# Mutating a minibinder against a Nocardia MmcQ/YjbR protein

The starting design was an 86-residue minibinder that set its second and third helices against an MmcQ/YjbR family DNA-binding protein from Nocardia. All structures and binding outcomes here were computed, and none was measured.

Target: MTATGDDVRSYALALPATTEEFAWGMPIFKVERRLFLTLPEDETSMAVRCPVVDRDELVQAEPDKFWIAGHEANNPWVRVRLAALDDLAEMRDIVLDSWRLAAPASLVADTVEAS

Starting binder: PISVRQFADRLGRIAEEYEDDIEEGALWWIGALKVGDPALAEKYRAAFLETAEKIIAKHPEARELIERYIEQIEAGEFVPDDEDAQ

A model of the two together, with the target as the first chain:
Amino acid sequence: MTATGDDVRSYALALPATTEEFAWGMPIFKVERRLFLTLPEDETSMAVRCPVVDRDELVQAEPDKFWIAGHEANNPWVRVRLAALDDLAEMRDIVLDSWRLAAPASLVADTVEAS
Amino acid sequence: PISVRQFADRLGRIAEEYEDDIEEGALWWIGALKVGDPALAEKYRAAFLETAEKIIAKHPEARELIERYIEQIEAGEFVPDDEDAQ
């Protein structure tokens, strides 16, 4: 099953304390007040938080799935090509990892215990 | 001149609800300028100015900080943040 922007949106909005708004010319998603996910213009890709070292490893290992937008080269974010992901479970794992980076630690702990 | 993180921190003391938005927006605008993509830089500049107007409307005391930082970016004075520039 190929993930779509709607699949990403549906999953993200089900995460605790997560909201969507339109800003910077695109849908953006925040946990509390912190941005963790964007759906750029045509929603064929998403951007998620990712430490630079981990991002560089992902791009090297799976360049069909992950890339670095040139203007984000120094930012701890990675671009994800949704159609290249193996399944919806992979999409959800990627989104959840970004959410965990942005969310307060207490909220992350509660979510892990509930799953 | 100040870094993006320093700007965002100072703005957050005035307008906490906008701290993360303005930091990411500044990074996008600066990044577009650094790669020399004028269409993308203008897109993020326009969005940054729109966001700046919202902040100033609600928090008029933020005007000087924001306007001076816009001048810094337009002058090409990019100060790196500590430790995470990789």

Helix 2 of the binder presented an acidic stretch, in which Glu16 formed a salt bridge with target Arg33, Asp21 with target Lys30, and both Asp20 and Glu24 with target Arg49. Further along, binder Trp28 lay against target Trp24, Met26 and Glu72, while helix 3 met the target's loop residues Trp24 and His71. Each mutant was made from, and compared with, the parent sequence, meaning the best design up to that point.

## 1. Glu16Gln and Lys34Leu

Predicted binding under Glu16Gln and Lys34Leu was severely impaired. Glutamine lacks the charge with which binder Glu16 had paired with target Arg33, while binder Lys34 had made no consistent contact. The mutant could not be placed reliably, so the cause stayed uncertain.

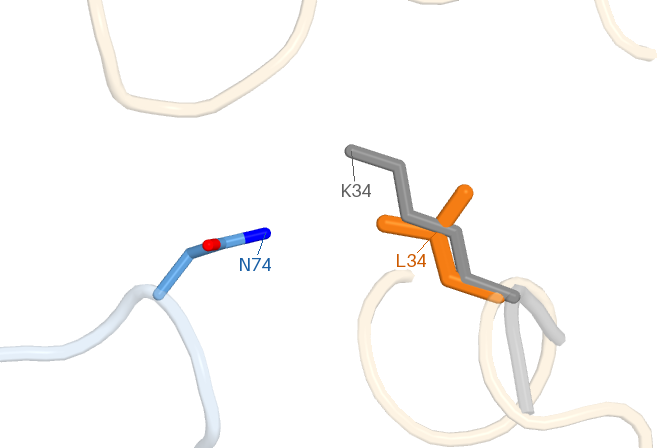
Lys34Leu overlaid on the parent's pose near target Asn74, with the old side chain gray, the new one orange and target residues blue. Only one of the repeated predictions is pictured each time, with dashes for its possible hydrogen bonds; the text counts only contacts that most of the models share.

## 2. Asp20Ser and Gly25Leu

The computed effect of Asp20Ser and Gly25Leu on binding was an improvement. Binder Ser20 gave up the salt bridge to target Arg49, but still touched target Arg34 and hydrogen-bonded to the backbone of target Leu35. Binder Leu25 rested on target Trp24, which glycine had only grazed. Binder Asp21 also gained contact with that ring, as binder Phe48 and Thr51 lost it. Covering the indole with leucine plausibly helped, though neither mutation was tested alone. Both were carried forward.

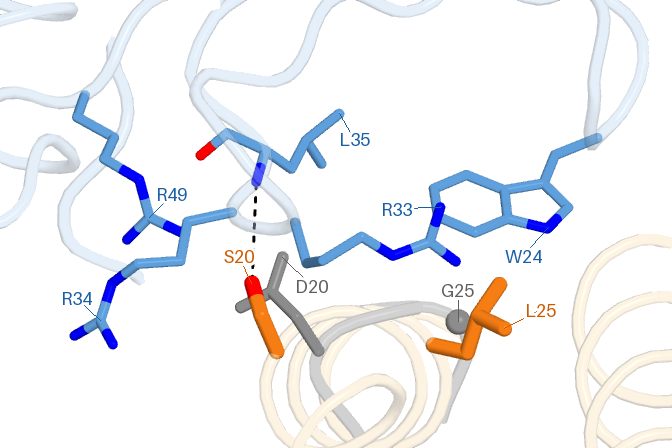
Asp20Ser and Gly25Leu with target Trp24, Arg34, Leu35 and Arg49.

## 3. Glu24Trp and Leu40Lys

Against the parent sequence, Glu24Trp with Leu40Lys was predicted to lose heavily on binding. Binder Glu24 had paired with target Arg49 and hydrogen-bonded to target Trp77, and binder Leu40 had leaned on target His71. Excess bulk or a misplaced charge may have interfered, but no dependable pose emerged.

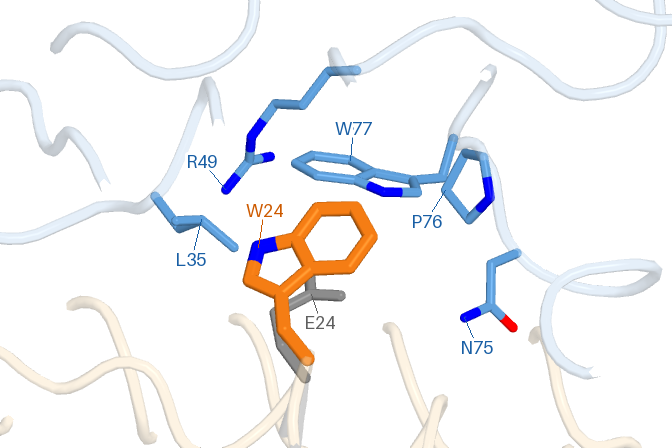
Glu24Trp with target Leu35, Arg49 and Trp77.

## 4. Leu25Trp and Trp28Val

The Leu25Trp and Trp28Val mutant was expected to bind far less tightly than the parent sequence. Binder Trp28 had spanned target Trp24, Met26, Leu35, His71 and Glu72, a reach valine cannot match, and tryptophan at binder position 25 may have crowded target Trp24. The placement was too uncertain to check either idea.

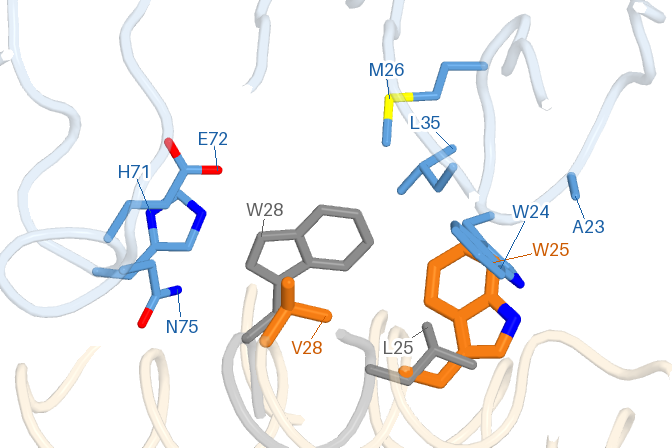
Leu25Trp and Trp28Val overlaid on the parent's pose near target Trp24, Met26 and Glu72.

## 5. Asp21Phe and Leu27Asn

With Asp21Phe and Leu27Asn, modelled binding was judged worse. Binder Phe21 touched target Trp24, Ile28, Lys30 and Leu35 but forfeited the salt bridge to Lys30, and the hydrogen bonds to target Leu35 and Trp77 also disappeared. Binder Asn27 met target Asn75, as leucine had. The extra packing apparently did not repay the polar losses.

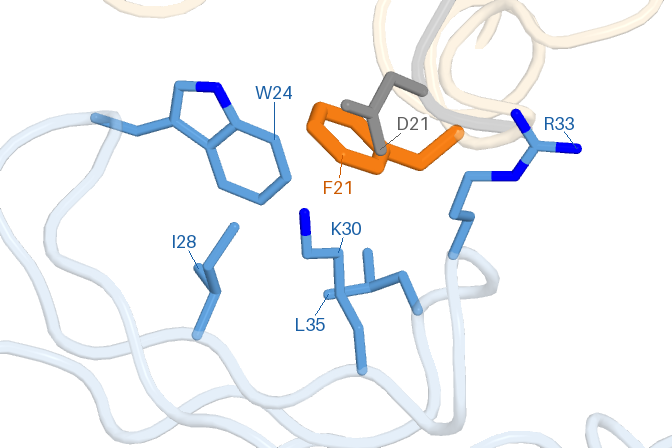
Asp21Phe with target Trp24, Ile28, Lys30 and Leu35.

## 6. Leu27Asn

Predicted binding under Leu27Asn alone was improved, and the mutation joined the parent sequence. Both side chains lay against target Asn75, so the contacts did not explain the gain, although an amide may suit that polar neighbor better. Separating the pair also pointed to Asp21Phe as the liability in mutant 5.

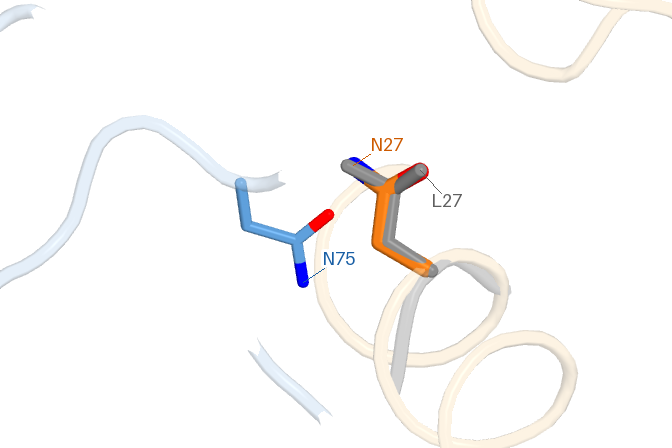
Leu27Asn beside target Asn75.

## 7. Asp21Ser and Leu25Phe

The effect of Asp21Ser and Leu25Phe on computed binding was a large reduction. Serine could not replace the charge that binder Asp21 had offered target Lys30, and a rigid phenyl ring may have fitted target Trp24 less well than leucine. Without a trustworthy pose, both remained inferences.

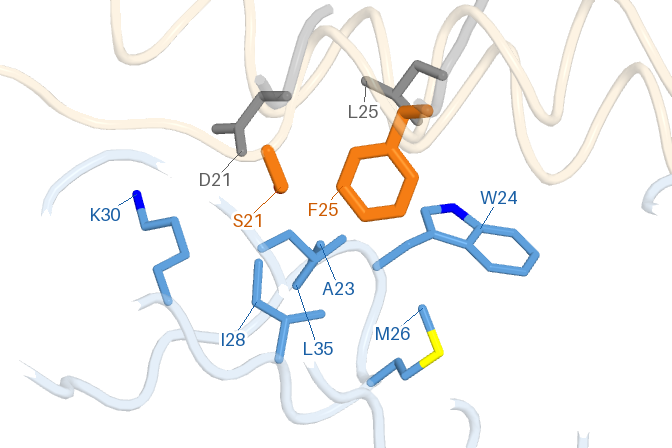
Asp21Ser and Leu25Phe with target Trp24 and Lys30.

## 8. Asp21Trp and Leu40Tyr

Asp21Trp with Leu40Tyr lost by a wide margin on predicted binding. The pair again removed the partner of target Lys30, and it enlarged the side chain that had met target His71. The model settled on no clear arrangement, leaving each mutation's share unknown.

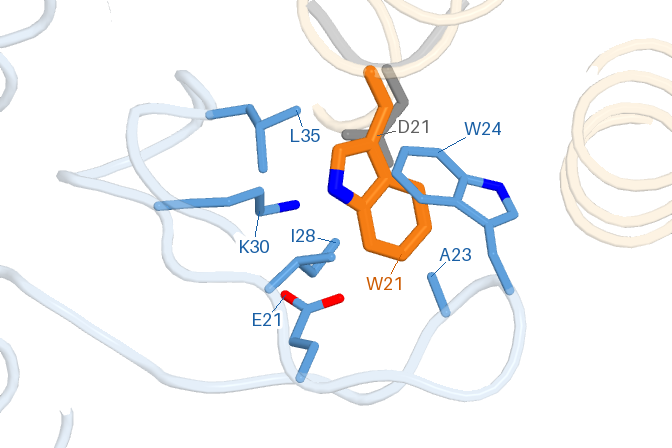
Asp21Trp with target Trp24, Ile28 and Lys30.

## 9. Trp28Tyr and Leu40Asn

The Trp28Tyr and Leu40Asn mutant was predicted to bind much less tightly. Binder Tyr28 still reached target Trp24, His71 and Glu72, but lost target Met26, Leu35 and the hydrogen bond to Glu72. Binder Asn40 only brushed target His71, and binder Val35 let go of it. Both substitutions seemed to thin the packing.

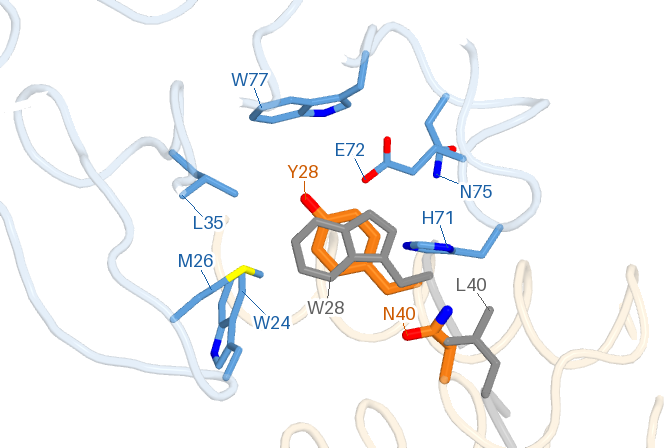
Trp28Tyr and Leu40Asn with target Trp24, Met26, His71 and Glu72.

## 10. Glu17Tyr and Val35Tyr

With Glu17Tyr and Val35Tyr, computed binding was judged far worse. Binder position 17 lost its contact with target Arg33, position 35 switched from target His71 to Gly70, and binder Trp28 parted from target Met26. Tyrosine may have been too large to sit where valine had.

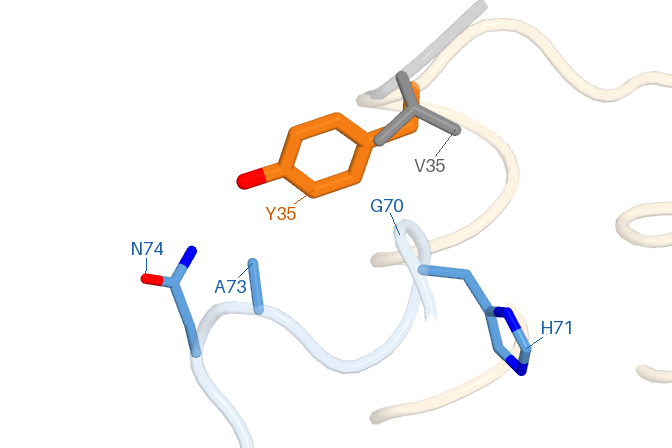
Val35Tyr beside target Gly70 and His71.

## 11. Glu17Arg and Leu25Lys

Modelled binding under Glu17Arg and Leu25Lys was greatly impaired. One positive charge replaced the acid next to target Arg33, and another replaced the leucine covering target Trp24. Repulsion and the cost of burying lysine were plausible causes, though the complex could not be modelled with confidence.

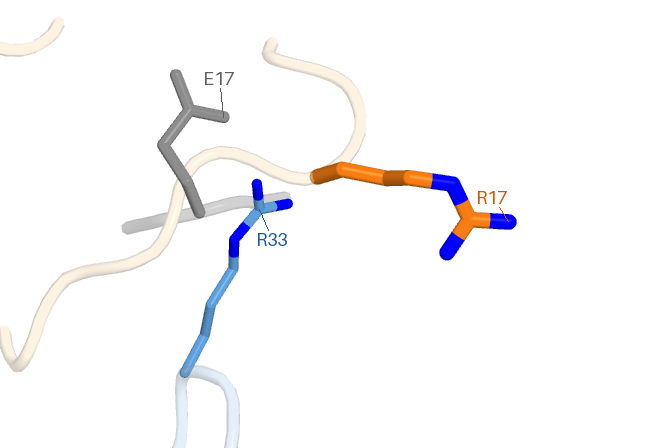
Glu17Arg overlaid on the parent's pose beside target Arg33.

## 12. Trp28Asn and Ala47Met

The predicted effect of Trp28Asn and Ala47Met on binding was a steep reduction. Asparagine is too small to bridge target Trp24 and His71 as binder Trp28 had, and methionine added bulk where binder Ala47 had touched target Trp24. No reliable pose was found, but losing the indole seemed the likelier problem.

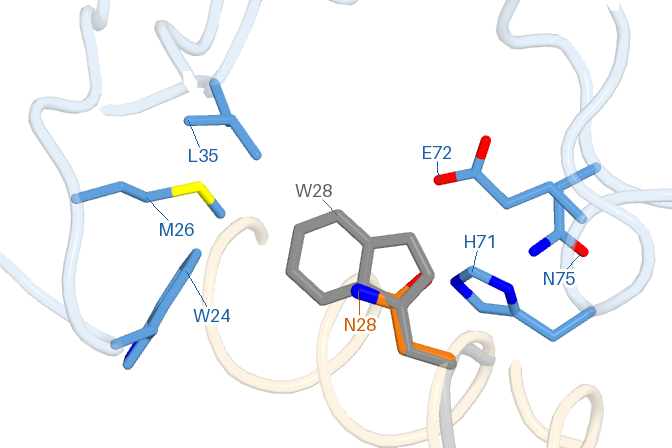
Trp28Asn overlaid on the parent's pose near target Trp24, His71 and Glu72.

## 13. Tyr44Asn

Against the parent sequence, Tyr44Asn was predicted to lose on binding. Binder Tyr44 had rested against target His71, which the shorter asparagine scarcely reached. As a single mutation, this suggested that a large ring at this helix 3 position contributed useful packing.

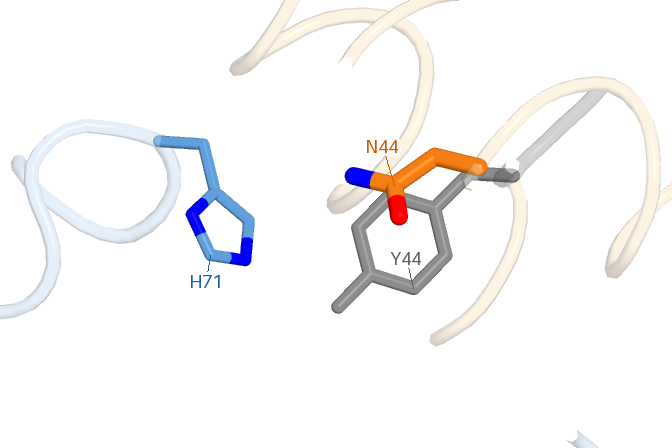
Tyr44Asn beside target His71.

## 14. Ser20Asp and Glu24Phe

The Ser20Asp and Glu24Phe mutant was expected to bind more tightly, and it became the parent sequence. Binder Phe24 surrendered glutamate's salt bridge and hydrogen bond but lay against target Leu35, Arg49 and Trp77. The restored binder Asp20 formed salt bridges with target Arg34 and Arg49 and kept the backbone hydrogen bond to target Leu35. The two appeared to divide the work, with aspartate meeting the charges and phenylalanine covering the nonpolar surface. This also cautioned against crediting serine for the gain in mutant 2.

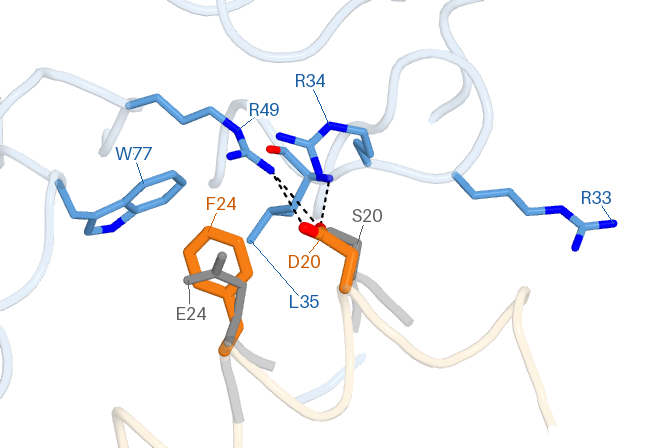
Ser20Asp and Glu24Phe with target Arg34, Leu35, Arg49 and Trp77.

## 15. Trp28Tyr and Val35Thr

With Trp28Tyr and Val35Thr, predicted binding was judged much worse. The binder shifted, leaving its Tyr28 with only glancing contacts, while its Thr35 kept target His71 but not Gly70. Binder Asp20 lost its packing on target Arg34 and its hydrogen bond to target Leu35, and binder Phe24 left target Arg49. The disturbance thus reached well beyond the mutated sites.

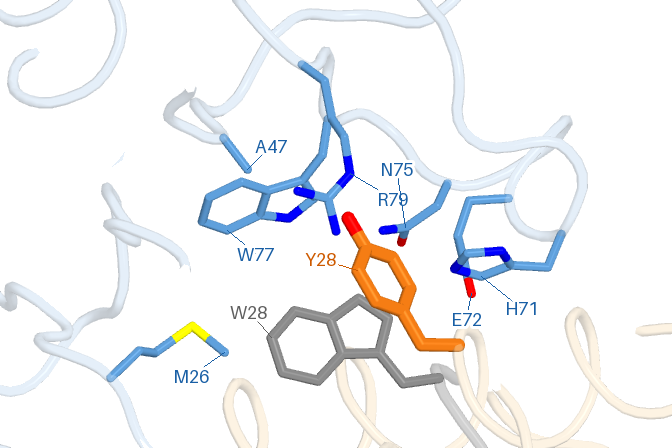
Trp28Tyr with target Ala47, Asn75, Trp77 and Arg79.

## 16. Phe24Ile and Ala47Met

Computed binding under Phe24Ile and Ala47Met was strongly impaired. Binder Ile24 retained target Leu35 but missed Arg49 and Trp77. Binder Met47 gained contact with target Trp24, and binder Tyr44 a hydrogen bond to target His71, yet these apparently could not offset the missing ring.

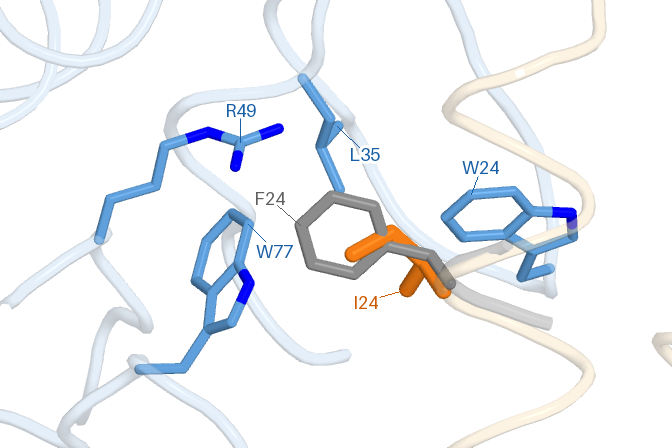
Phe24Ile with target Leu35, Arg49 and Trp77.

## 17. Asp21Glu and Tyr44Trp

The modelled effect of Asp21Glu and Tyr44Trp on binding was an improvement, and both were kept. Binder Glu21 preserved the salt bridge to target Lys30, while binder Trp44 touched both target Trp24 and His71 and hydrogen-bonded to the latter. Binder Lys43 gained a hydrogen bond to the backbone of target Trp24, although binder Trp28 lost target Met26. The indole's wider reach was a reasonable explanation, but the two mutations were not separated.

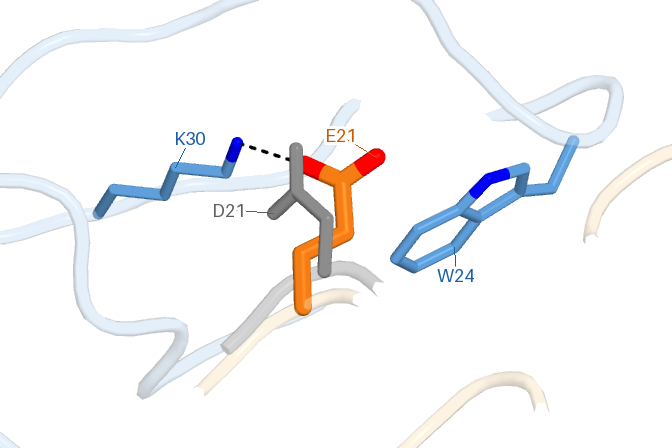
Asp21Glu with target Trp24 and Lys30.

## 18. Glu17Asp and Ala32Gly

Glu17Asp with Ala32Gly lost heavily to the parent sequence on predicted binding. Binder Asp17 made firmer contact with target Arg33, and Gly32, like alanine, only skimmed target His71. Among other rearrangements, binder Phe24 lost target Arg49 and binder Trp28 lost target Trp24. The local contacts did not explain the drop, but glycine may have destabilized helix 2.

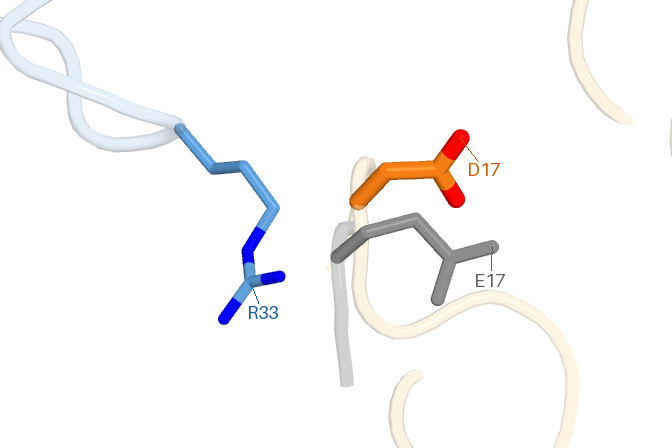
Glu17Asp beside target Arg33.

## The resulting design

Mutant 17 was the best overall, with a confidently modelled interface and far better predicted binding than the start. It differed from the starting design by Asp21Glu, Glu24Phe, Gly25Leu, Leu27Asn and Tyr44Trp.

Final binder: PISVRQFADRLGRIAEEYEDEIEFLANWWIGALKVGDPALAEKWRAAFLETAEKIIAKHPEARELIERYIEQIEAGEFVPDDEDAQ

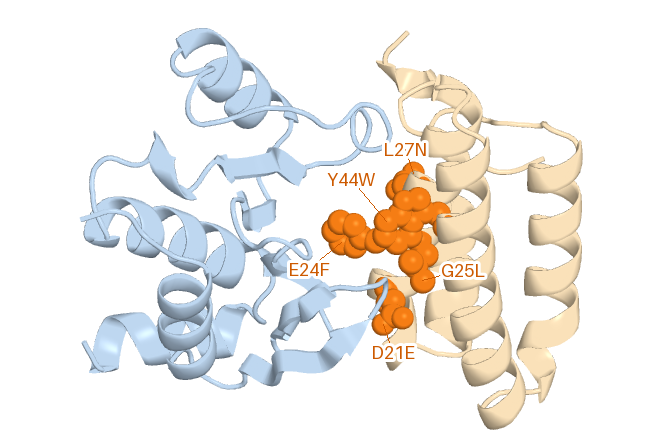
The final complex, with the target pale blue, the binder pale orange and side chains that differ from the start as orange spheres.

## What this target wants from a binder

The predictions favored acids facing the target's basic patch, with binder Asp20 at target Arg34 and Arg49, and glutamate or aspartate at binder position 21 for target Lys30. Beside these, they favored closely fitted nonpolar side chains: binder Phe24 over target Leu35 and Trp77, and binder Leu25 on target Trp24. Binder Trp28 and Trp44 each linked target Trp24 to His71, supported by binder Val35 and Leu40 along the same His71 loop, while polar binder Asn27 suited target Asn75.

Every mutant that replaced binder Trp28 or Leu40, or removed the acid at position 21, was predicted to bind worse, although each carried a second mutation. With the same caveat, the predictions discouraged aromatic or positive side chains at binder position 25, tryptophan or isoleucine at 24, and glycine at 32. They also disfavored trading the ring at binder position 44 for a short polar side chain.